Student: How does this 75-residue minibinder sit on its target, a bacterial peptidoglycan endopeptidase?

Target: MTFAVHKTLSVAGALLAGLLLSSCSSTSQQVEAPARLPAYHFVPGKTAVLHNGKAIPPRNAPAQVKRAIAAANSLVNKPYRLGGGHRKHYDSHYDCSGSTSFVLKEAGLLTSTRHSKLFLNYGQKGAGDWISVYAKNGHVFMVICGLRFDTTGSGRRGEGPRWRVDGRNARNFLVRHPTGL

Starting design: MEEDSSDYKVTQDGNKVKVTSPTGSTVTVTLKDKDKYYEAEETLKDDSDVKKRNVVAVFNEETKKWDLHVFKKKN

The two are predicted to dock like this:
């Protein structure tokens, strides 16, 4: 089961209605997040360490991953605002998709800011080796080297993006990753 | 799985960082140039048990001391 099946124009299948339906679907074989993402678990050489609210990347993480962590670290303690990070790349407030877009843009893994819905087709399907993007309509968050970078959304204070070690409900999220990471 | 590390000691002599557990077992690592971070799997003993731990030390520029993170490893 591969996306190559959907992009392949079968010579024998040119008359099949199913072939045309396959060519119209860009997200037909998504990967769903597990219903619950587990709490942080340290894995030597693979996971970042949460230190004073900021992530310390593993020594051997790829350069783009280290840039993503540095970008995420620069947003810690910035407050949440719906629309934050969408009109200005360097903003005083960030929302879930603005902060995710900021991190990926700083790492060279995204060219333009996206709302949460547009992360449903970002990169490649499934979890990445280093960076995973979890998206649904209305929310997006990241896991980078095993640490979750997330906002509280519309919670009591609207707390902004930060590193989390707790697990969370991930029901109805799709998981994507930047190519190669 | 992060454990309380307050009873551990971290000392440095030149480019060598030494972590001492509450029971006195130690590990020493030689830092590479400009390293402010060290990570190792440690076998730490107490009186009745041998337990493996993952140990990460991060240099704190404000205090000029190493801050320690200790993670329990399943046996």
């Amino acid at each position: 089961m591969t996306f190559a099946v959907h992009k392949t124009l079968s010579v024998a299948g040119a008359l099949l209605a199913g072939l045309l339906l396959s060519s119209c679907s860009s997200t037909s074989q998504q990967v769903e997040a597990p219903a619950r993402l587990p709490a942080y678990h340290f894995v030597p050489g693979k996971t970042a360490v949460l230190h004073n609210g900021k992530a310390i990347p593993p020594r051997n993480a790829p350069a783009q991953v280290k840039r993503a962590i540095a970008a995420a670290n620069s947003l810690v303690n910035k407050p949440y605002r719906l629309g934050g990070g969408h009109r200005k790349h360097y903003d005083s407030h960030y929302d879930c998709s603005g902060s995710t877009s900021f991190v990926l843009k700083e790492a060279g893994l995204l060219t333009s800011t996206r709302h949460s819905k547009l992360f449903l087709n970002y990169g490649q399907k499934g979890a990445g080796d280093w960076i995973s993007v979890y998206a649904k309509n209305g929310h997006v968050f990241m896991v980078i080297c095993g640490l979750r970078f997330d906002t509280t959304g519309s919670g009591r204070r609207g707390e902004g993006p930060r590193w989390r070690v707790d697990g969370r409900n991930a029901r109805n999220f799709l998981v994507r990753h930047p190519t190669g990471l | 799985m992060e454990e309380d590390s307050s009873d551990y000691k971290v000392t440095q002599d030149g480019n060598k960082v030494k972590v001492t557990s509450p029971t006195g077992s130690t590990v020493t690592v030689t830092l590479k140039d400009k390293d402010k971070y060290y990570e190792a799997e440690e076998t730490l003993k107490d009186d009745s048990d041998v337990k493996k731990r993952n140990v990460v030390a991060v240099f704190n520029e404000e205090t000029k001391k190493w801050d320690l993170h200790v993670f329990k490893k399943k046996n």

Tutor: Binder strands 4 to 6 cover target strand residues Val49, His51 and Ile56 and loop residues Tyr40, Phe42 and Pro44, while a binder loop reaches the target's Arg59. All structures and binding effects here are computed, not measured.

Student: The first trial is N60Y with H69V. Binder Asn60 grazes target Asn52, while His69 lies against target Val49 and hydrogen-bonds to His51. What happens?

Tutor: Predicted affinity is far lower, so the start remains the working design. No reliable pose emerges. Valine cannot make that hydrogen bond, but either mutation could be responsible.

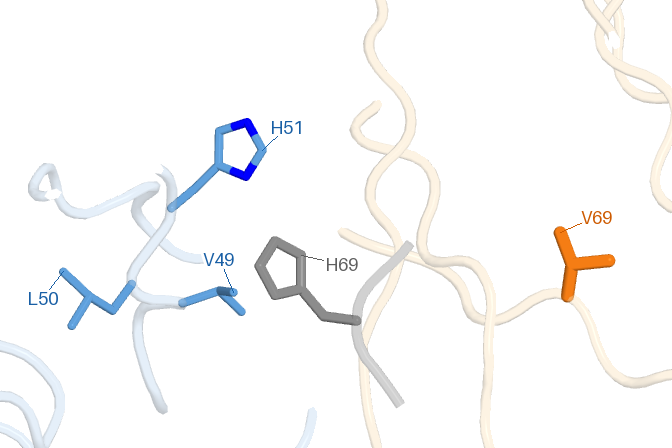
H69V overlaid on the earlier pose near target Val49 and His51, with the old side chain gray, the new orange and target residues blue. Here and below, any dashes link polar atoms that lie close in one sampled model; a bond that most other predictions lack is treated as absent in the text.

Student: What about V58I with H69K? Both old residues touch target His51.

Tutor: This scores above the start and becomes the working design. Ile58 also reaches target Ile56, and Lys69 hydrogen-bonds to the target's Leu50 backbone instead of His51. Target Val49 gains binder Tyr37 but loses Phe71. Isoleucine's extra carbon may improve packing, though neither mutation is tested alone.

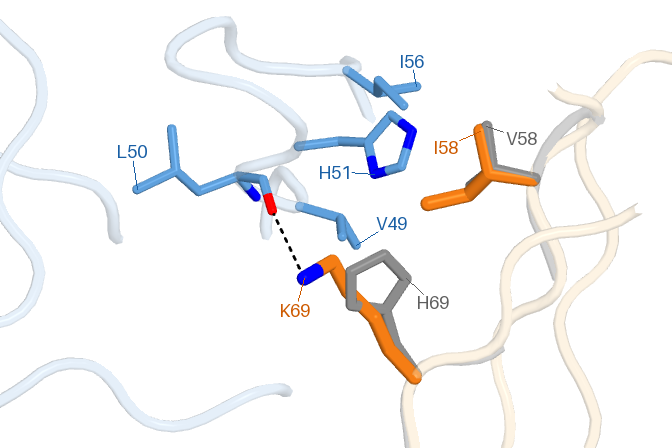
H69K and V58I near target Leu50, His51 and Ile56, with the old binder overlaid on the new pose.

Student: And F71L, replacing a ring that rests on target Tyr40 and Phe42?

Tutor: It scores far below the working design and cannot be placed with confidence. Those aromatic neighbors probably favor a broad, flat ring over branched leucine.

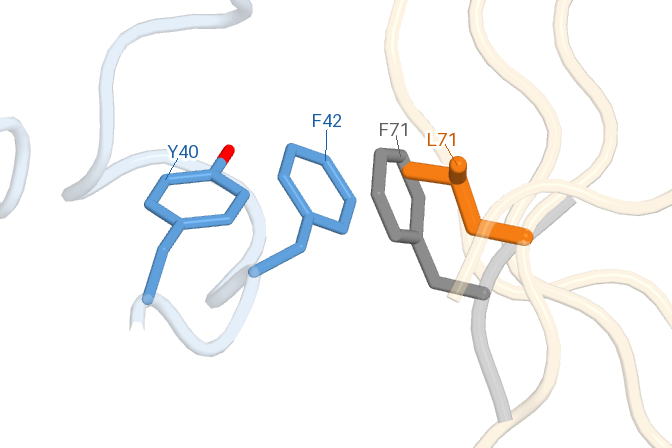
F71L beside target Tyr40 and Phe42.

Student: Next come N15D, Y37P and N54V. Asn15 has no steady contact, Tyr37 touches target Val49 and Ile56, and Asn54 meets target Phe42 and Pro44.

Tutor: Predicted affinity is about the same, so none is kept. Pro37 retains target Ile56, and its backbone hydrogen-bonds to Arg59. Val54 retains only target Phe42. Binder Met1 settles onto target Phe42 and Pro44, while binder Glu39 leaves Pro44 and binder Lys74 leaves target His41. Gains and losses may cancel.

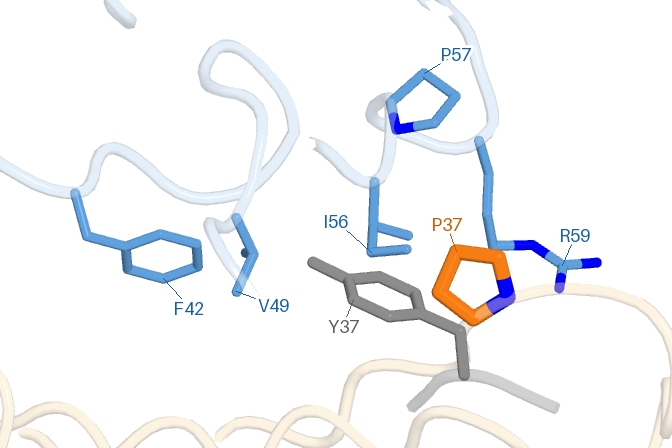
Y37P near target Val49, Ile56 and Arg59.

Student: How do E39T, N54T and K69T fare? Glu39 and Asn54 cover target Phe42 and Pro44, and Glu39 and Lys69 hydrogen-bond to the target backbone at Gly45 and Leu50, respectively.

Tutor: Far below the working design, without a dependable pose. Threonine may be too short for those backbone bonds, but the effects cannot be separated.

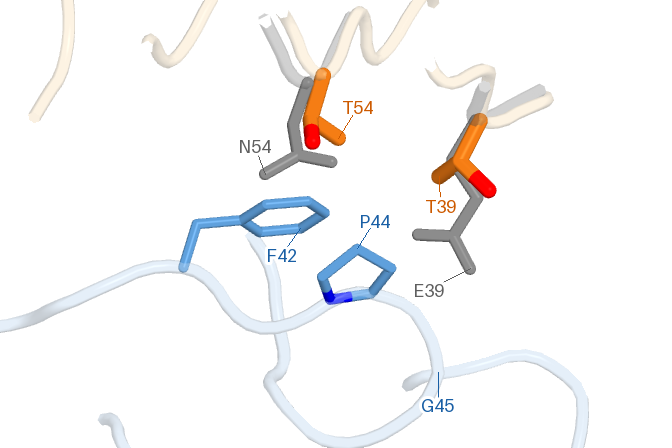
E39T and N54T overlaid on the earlier pose near target Phe42, Pro44 and Gly45.

Student: What does K32D do? That binder loop lysine has no lasting target contact.

Tutor: It scores about level and is not kept. Aspartate finds no partner either, suggesting that charge matters little here.

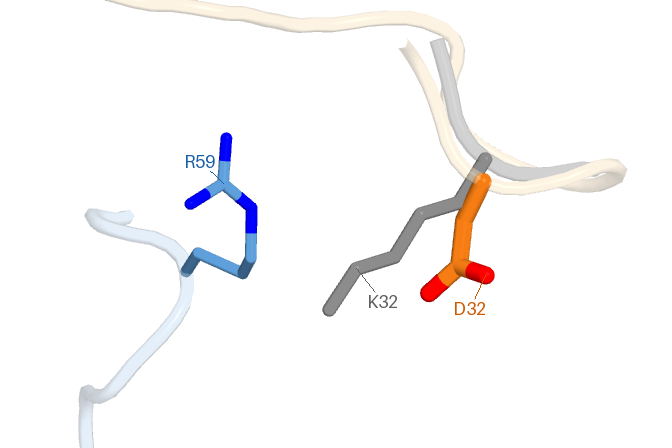
K32D with target Arg59.

Student: And K32Q, N54I and K69E? Lys32 is free of the target, Asn54 touches its Phe42 and Pro44, and Lys69 spans its Val49 to His51.

Tutor: Predicted affinity is much lower, and the pose is uncertain. Glutamate cannot donate a hydrogen bond to a backbone carbonyl as lysine can, which may matter, although N54I could contribute too.

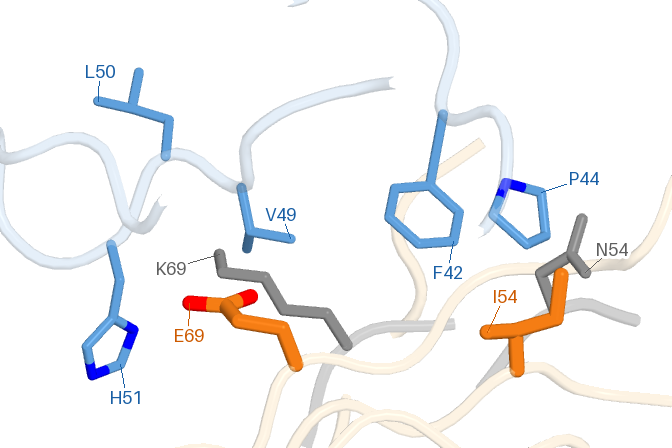
K69E and N54I near target Phe42, Pro44, Leu50 and His51.

Student: Then M1W with D35L? Binder Met1 brushes target Tyr40 and His41, and Asp35 forms a salt bridge with target Arg59.

Tutor: The pair scores far below the working design, with no clear placement. Leucine cannot form the salt bridge, a plausible cost, but bulky tryptophan might also interfere.

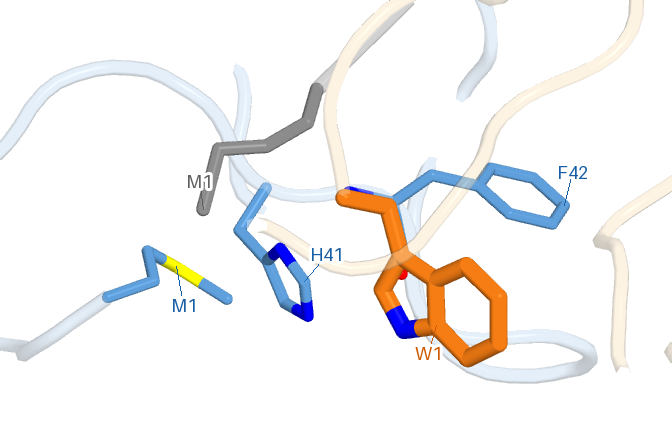
Binder M1W overlaid on the earlier pose near target His41 and Phe42.

Student: What about K74A, where the lysine leans on target His41?

Tutor: Predicted affinity is essentially unchanged, and Lys74 stays. Alanine still touches that histidine, so the long, charged side chain seems dispensable.

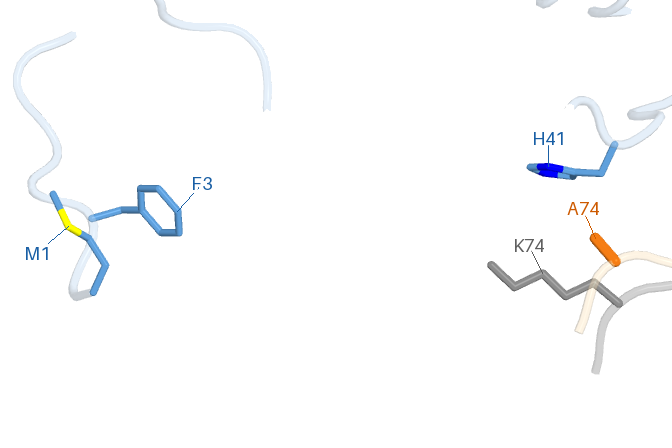
K74A near target Met1, Phe3 and His41.

Student: And K32A with D35E, changing the contact-free lysine and the partner of target Arg59?

Tutor: They score level with the working design, which stands. Glu35 keeps the salt bridge and rests against the arginine, so either acid appears to serve.

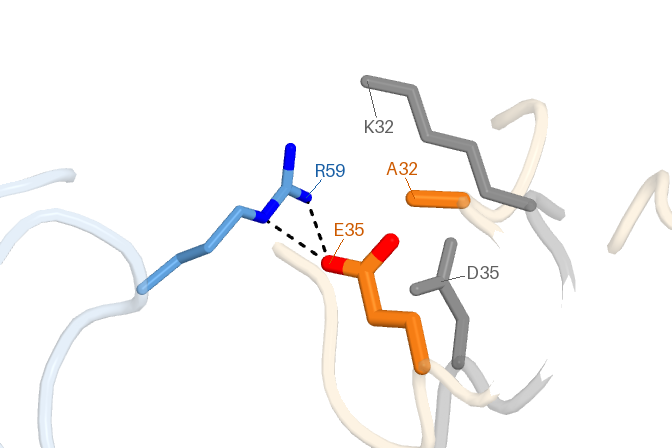
D35E and K32A with target Arg59.

Student: How about M1Y, D35P and K69R? Met1 skims target Tyr40 and His41, Asp35 pairs with target Arg59, and Lys69 bonds to target Leu50.

Tutor: Predicted affinity is far lower. Without a trustworthy pose the cause is unclear: proline removes a charge and constrains the loop, while the other mutations add bulk.

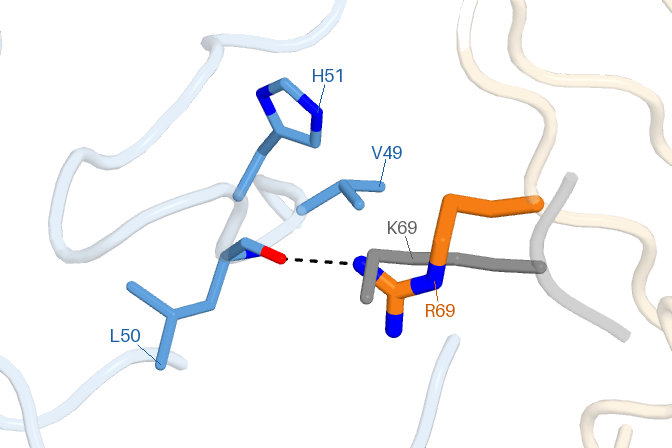
K69R near target Val49, Leu50 and His51.

Student: Next are D47G, A57L and K69H. Of these binder residues, only Lys69 steadily touches the target, along Val49 to His51.

Tutor: Predicted affinity is higher, and all three enter the working design. His69 again hydrogen-bonds to target His51, and binder Ile58 and Phe71 gain target Val49. Histidine may allow snugger packing, but Gly47 and Leu57, though without steady contacts, could help indirectly.

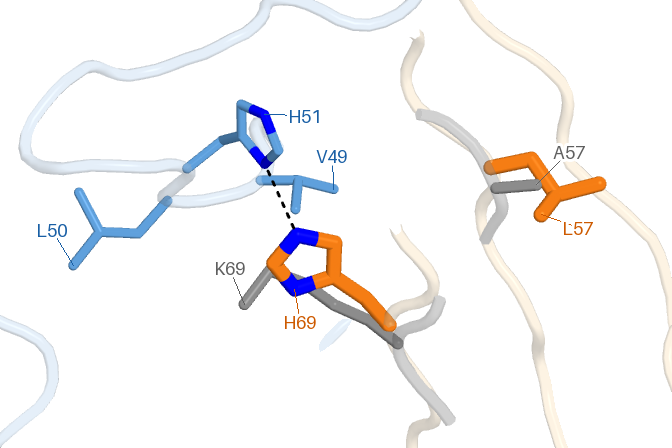
K69H and A57L with target Val49, Leu50 and His51.

Student: What of T11E with N54Y? Thr11 has no regular target partner, and Asn54 sits against target Phe42 and Pro44.

Tutor: This trial scores below the working design. Tyr54 keeps those contacts and binder Met1 joins in, but binder Glu39 loses both, along with its bond to target Gly45. The large ring may displace the glutamate, although T11E is not ruled out.

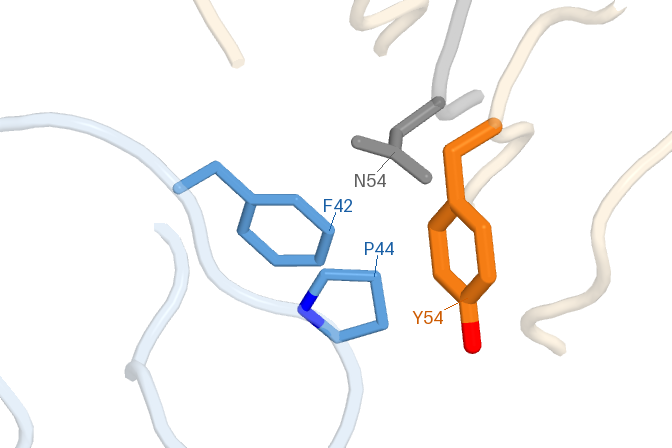
N54Y beside target Phe42 and Pro44.

Student: And V56A, I58V and H69F? Binder Val56 touches target Phe42 and Val49, Ile58 spans target Val49, His51 and Ile56, and His69 bonds to that same histidine.

Tutor: They score far below the working design, leaving no convincing pose. Two shortened side chains and a ring unable to make that bond could each cost something.

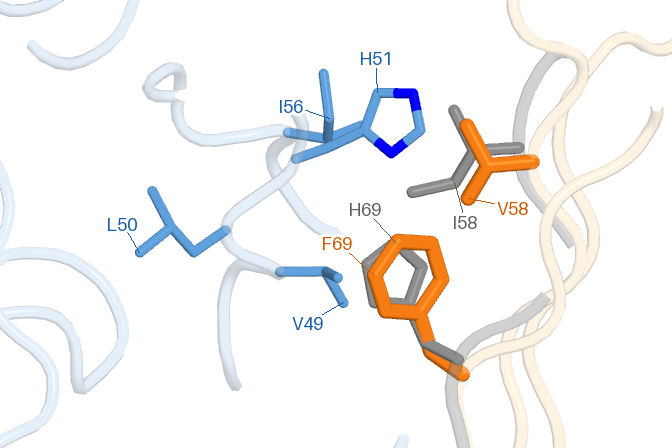
H69F and I58V overlaid on the earlier pose near target Val49, His51 and Ile56.

Student: What does E39Q do? Glu39 contacts target Phe42 and Pro44 and bonds to the Gly45 backbone.

Tutor: Predicted affinity is lower. Gln39 preserves the packing but loses the hydrogen bond, probably because a neutral amide is a weaker acceptor than a carboxylate.

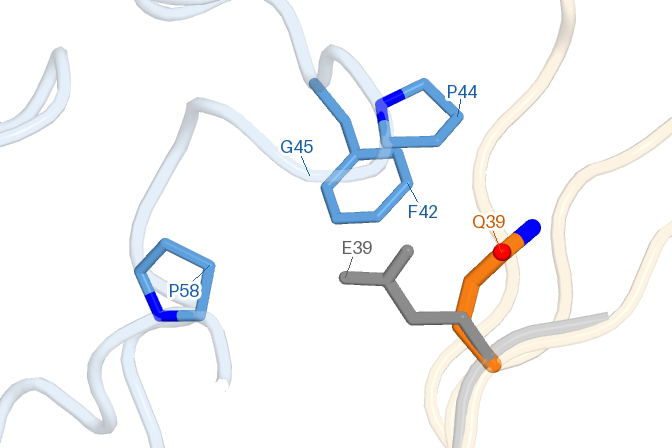
E39Q near target Phe42, Pro44 and Gly45.

Student: And F71M? The ring now touches target Tyr40, Phe42 and Val49.

Tutor: It scores below the working design. Met71 holds target Phe42 and Val49 but loses Tyr40. As with leucine, hydrophobicity alone seems unable to replace the ring.

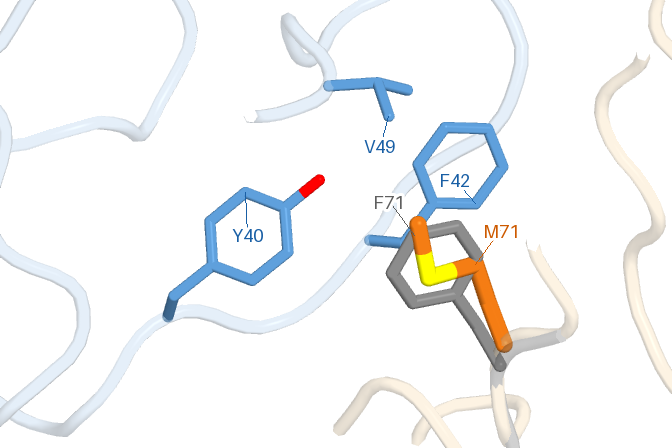
F71M beside target Tyr40, Phe42 and Val49.

Student: How does K74P fare, replacing the lysine against target His41?

Tutor: Predicted affinity hardly moves, and the mutation is dropped. Proline only grazes the histidine, suggesting this contact contributes little.

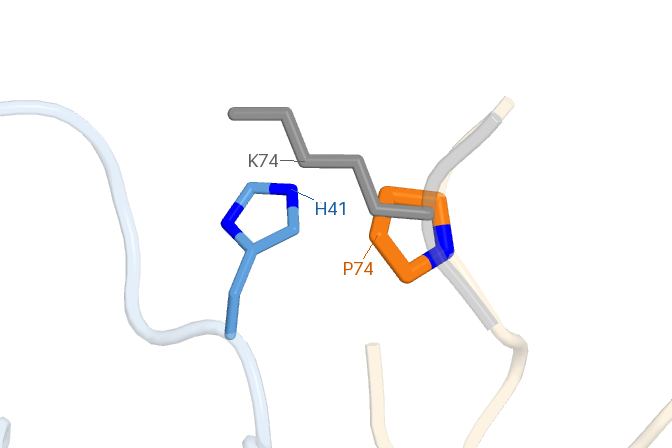
K74P beside target His41.

Student: And E42M? Binder Glu42, on strand 4, makes no steady target contact.

Tutor: It scores above the working design and is carried forward. Met42 has no steady contact either, so the contacts do not explain the gain.

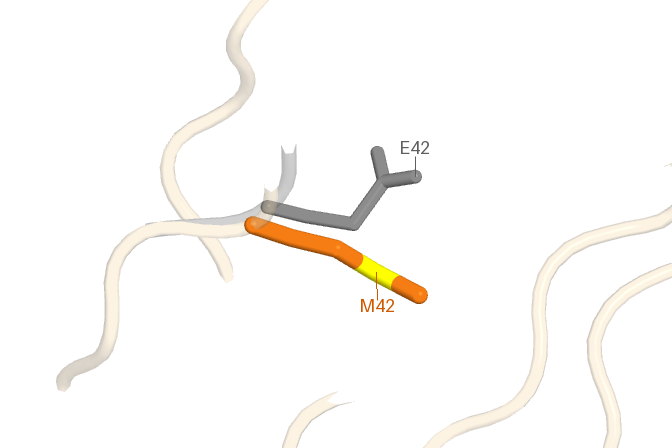
E42M, with no target residue close enough to draw.

Student: Which design ranks highest overall?

Tutor: That one, carrying E42M, D47G, A57L and V58I, with the starting histidine at position 69. Its predicted affinity is far higher than the start's, and its interface is modelled with confidence.

Final design: MEEDSSDYKVTQDGNKVKVTSPTGSTVTVTLKDKDKYYEAEMTLKDGSDVKKRNVVLIFNEETKKWDLHVFKKKN

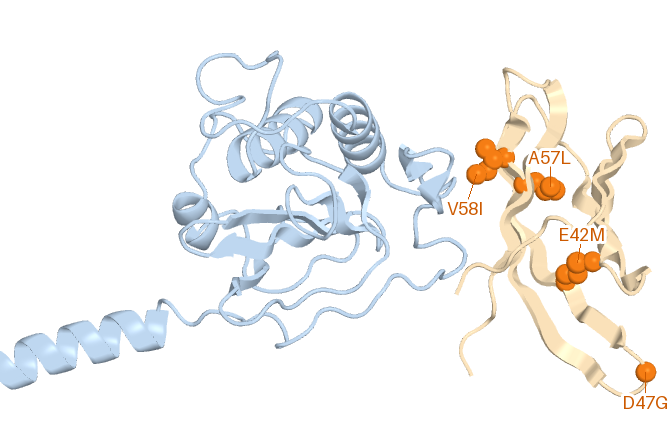
The final complex, with the target pale blue, the binder pale orange and side chains that differ from the start as orange spheres.

Student: So what does this target want from a binder?

Tutor: The predictions favor a hydrophobic sheet face: aromatic Phe71 against target Tyr40 and Phe42, Val56 against target Phe42 and Val49, and Ile58 across target Val49, His51 and Ile56. Around it they favor polar partners: Glu39 for the target's Gly45 backbone, His69 and Asp67 for its His51, and an acid at binder position 35 for its Arg59. Lysine is also accommodated at 69, and binder positions 32 and 74 are tolerant.

They disfavor losing the ring at 71 or the carboxylate at 39. Tyrosine at 54, nonacidic residues at 35 and the other replacements tried at 69 also look risky, though that evidence comes only from combined mutations.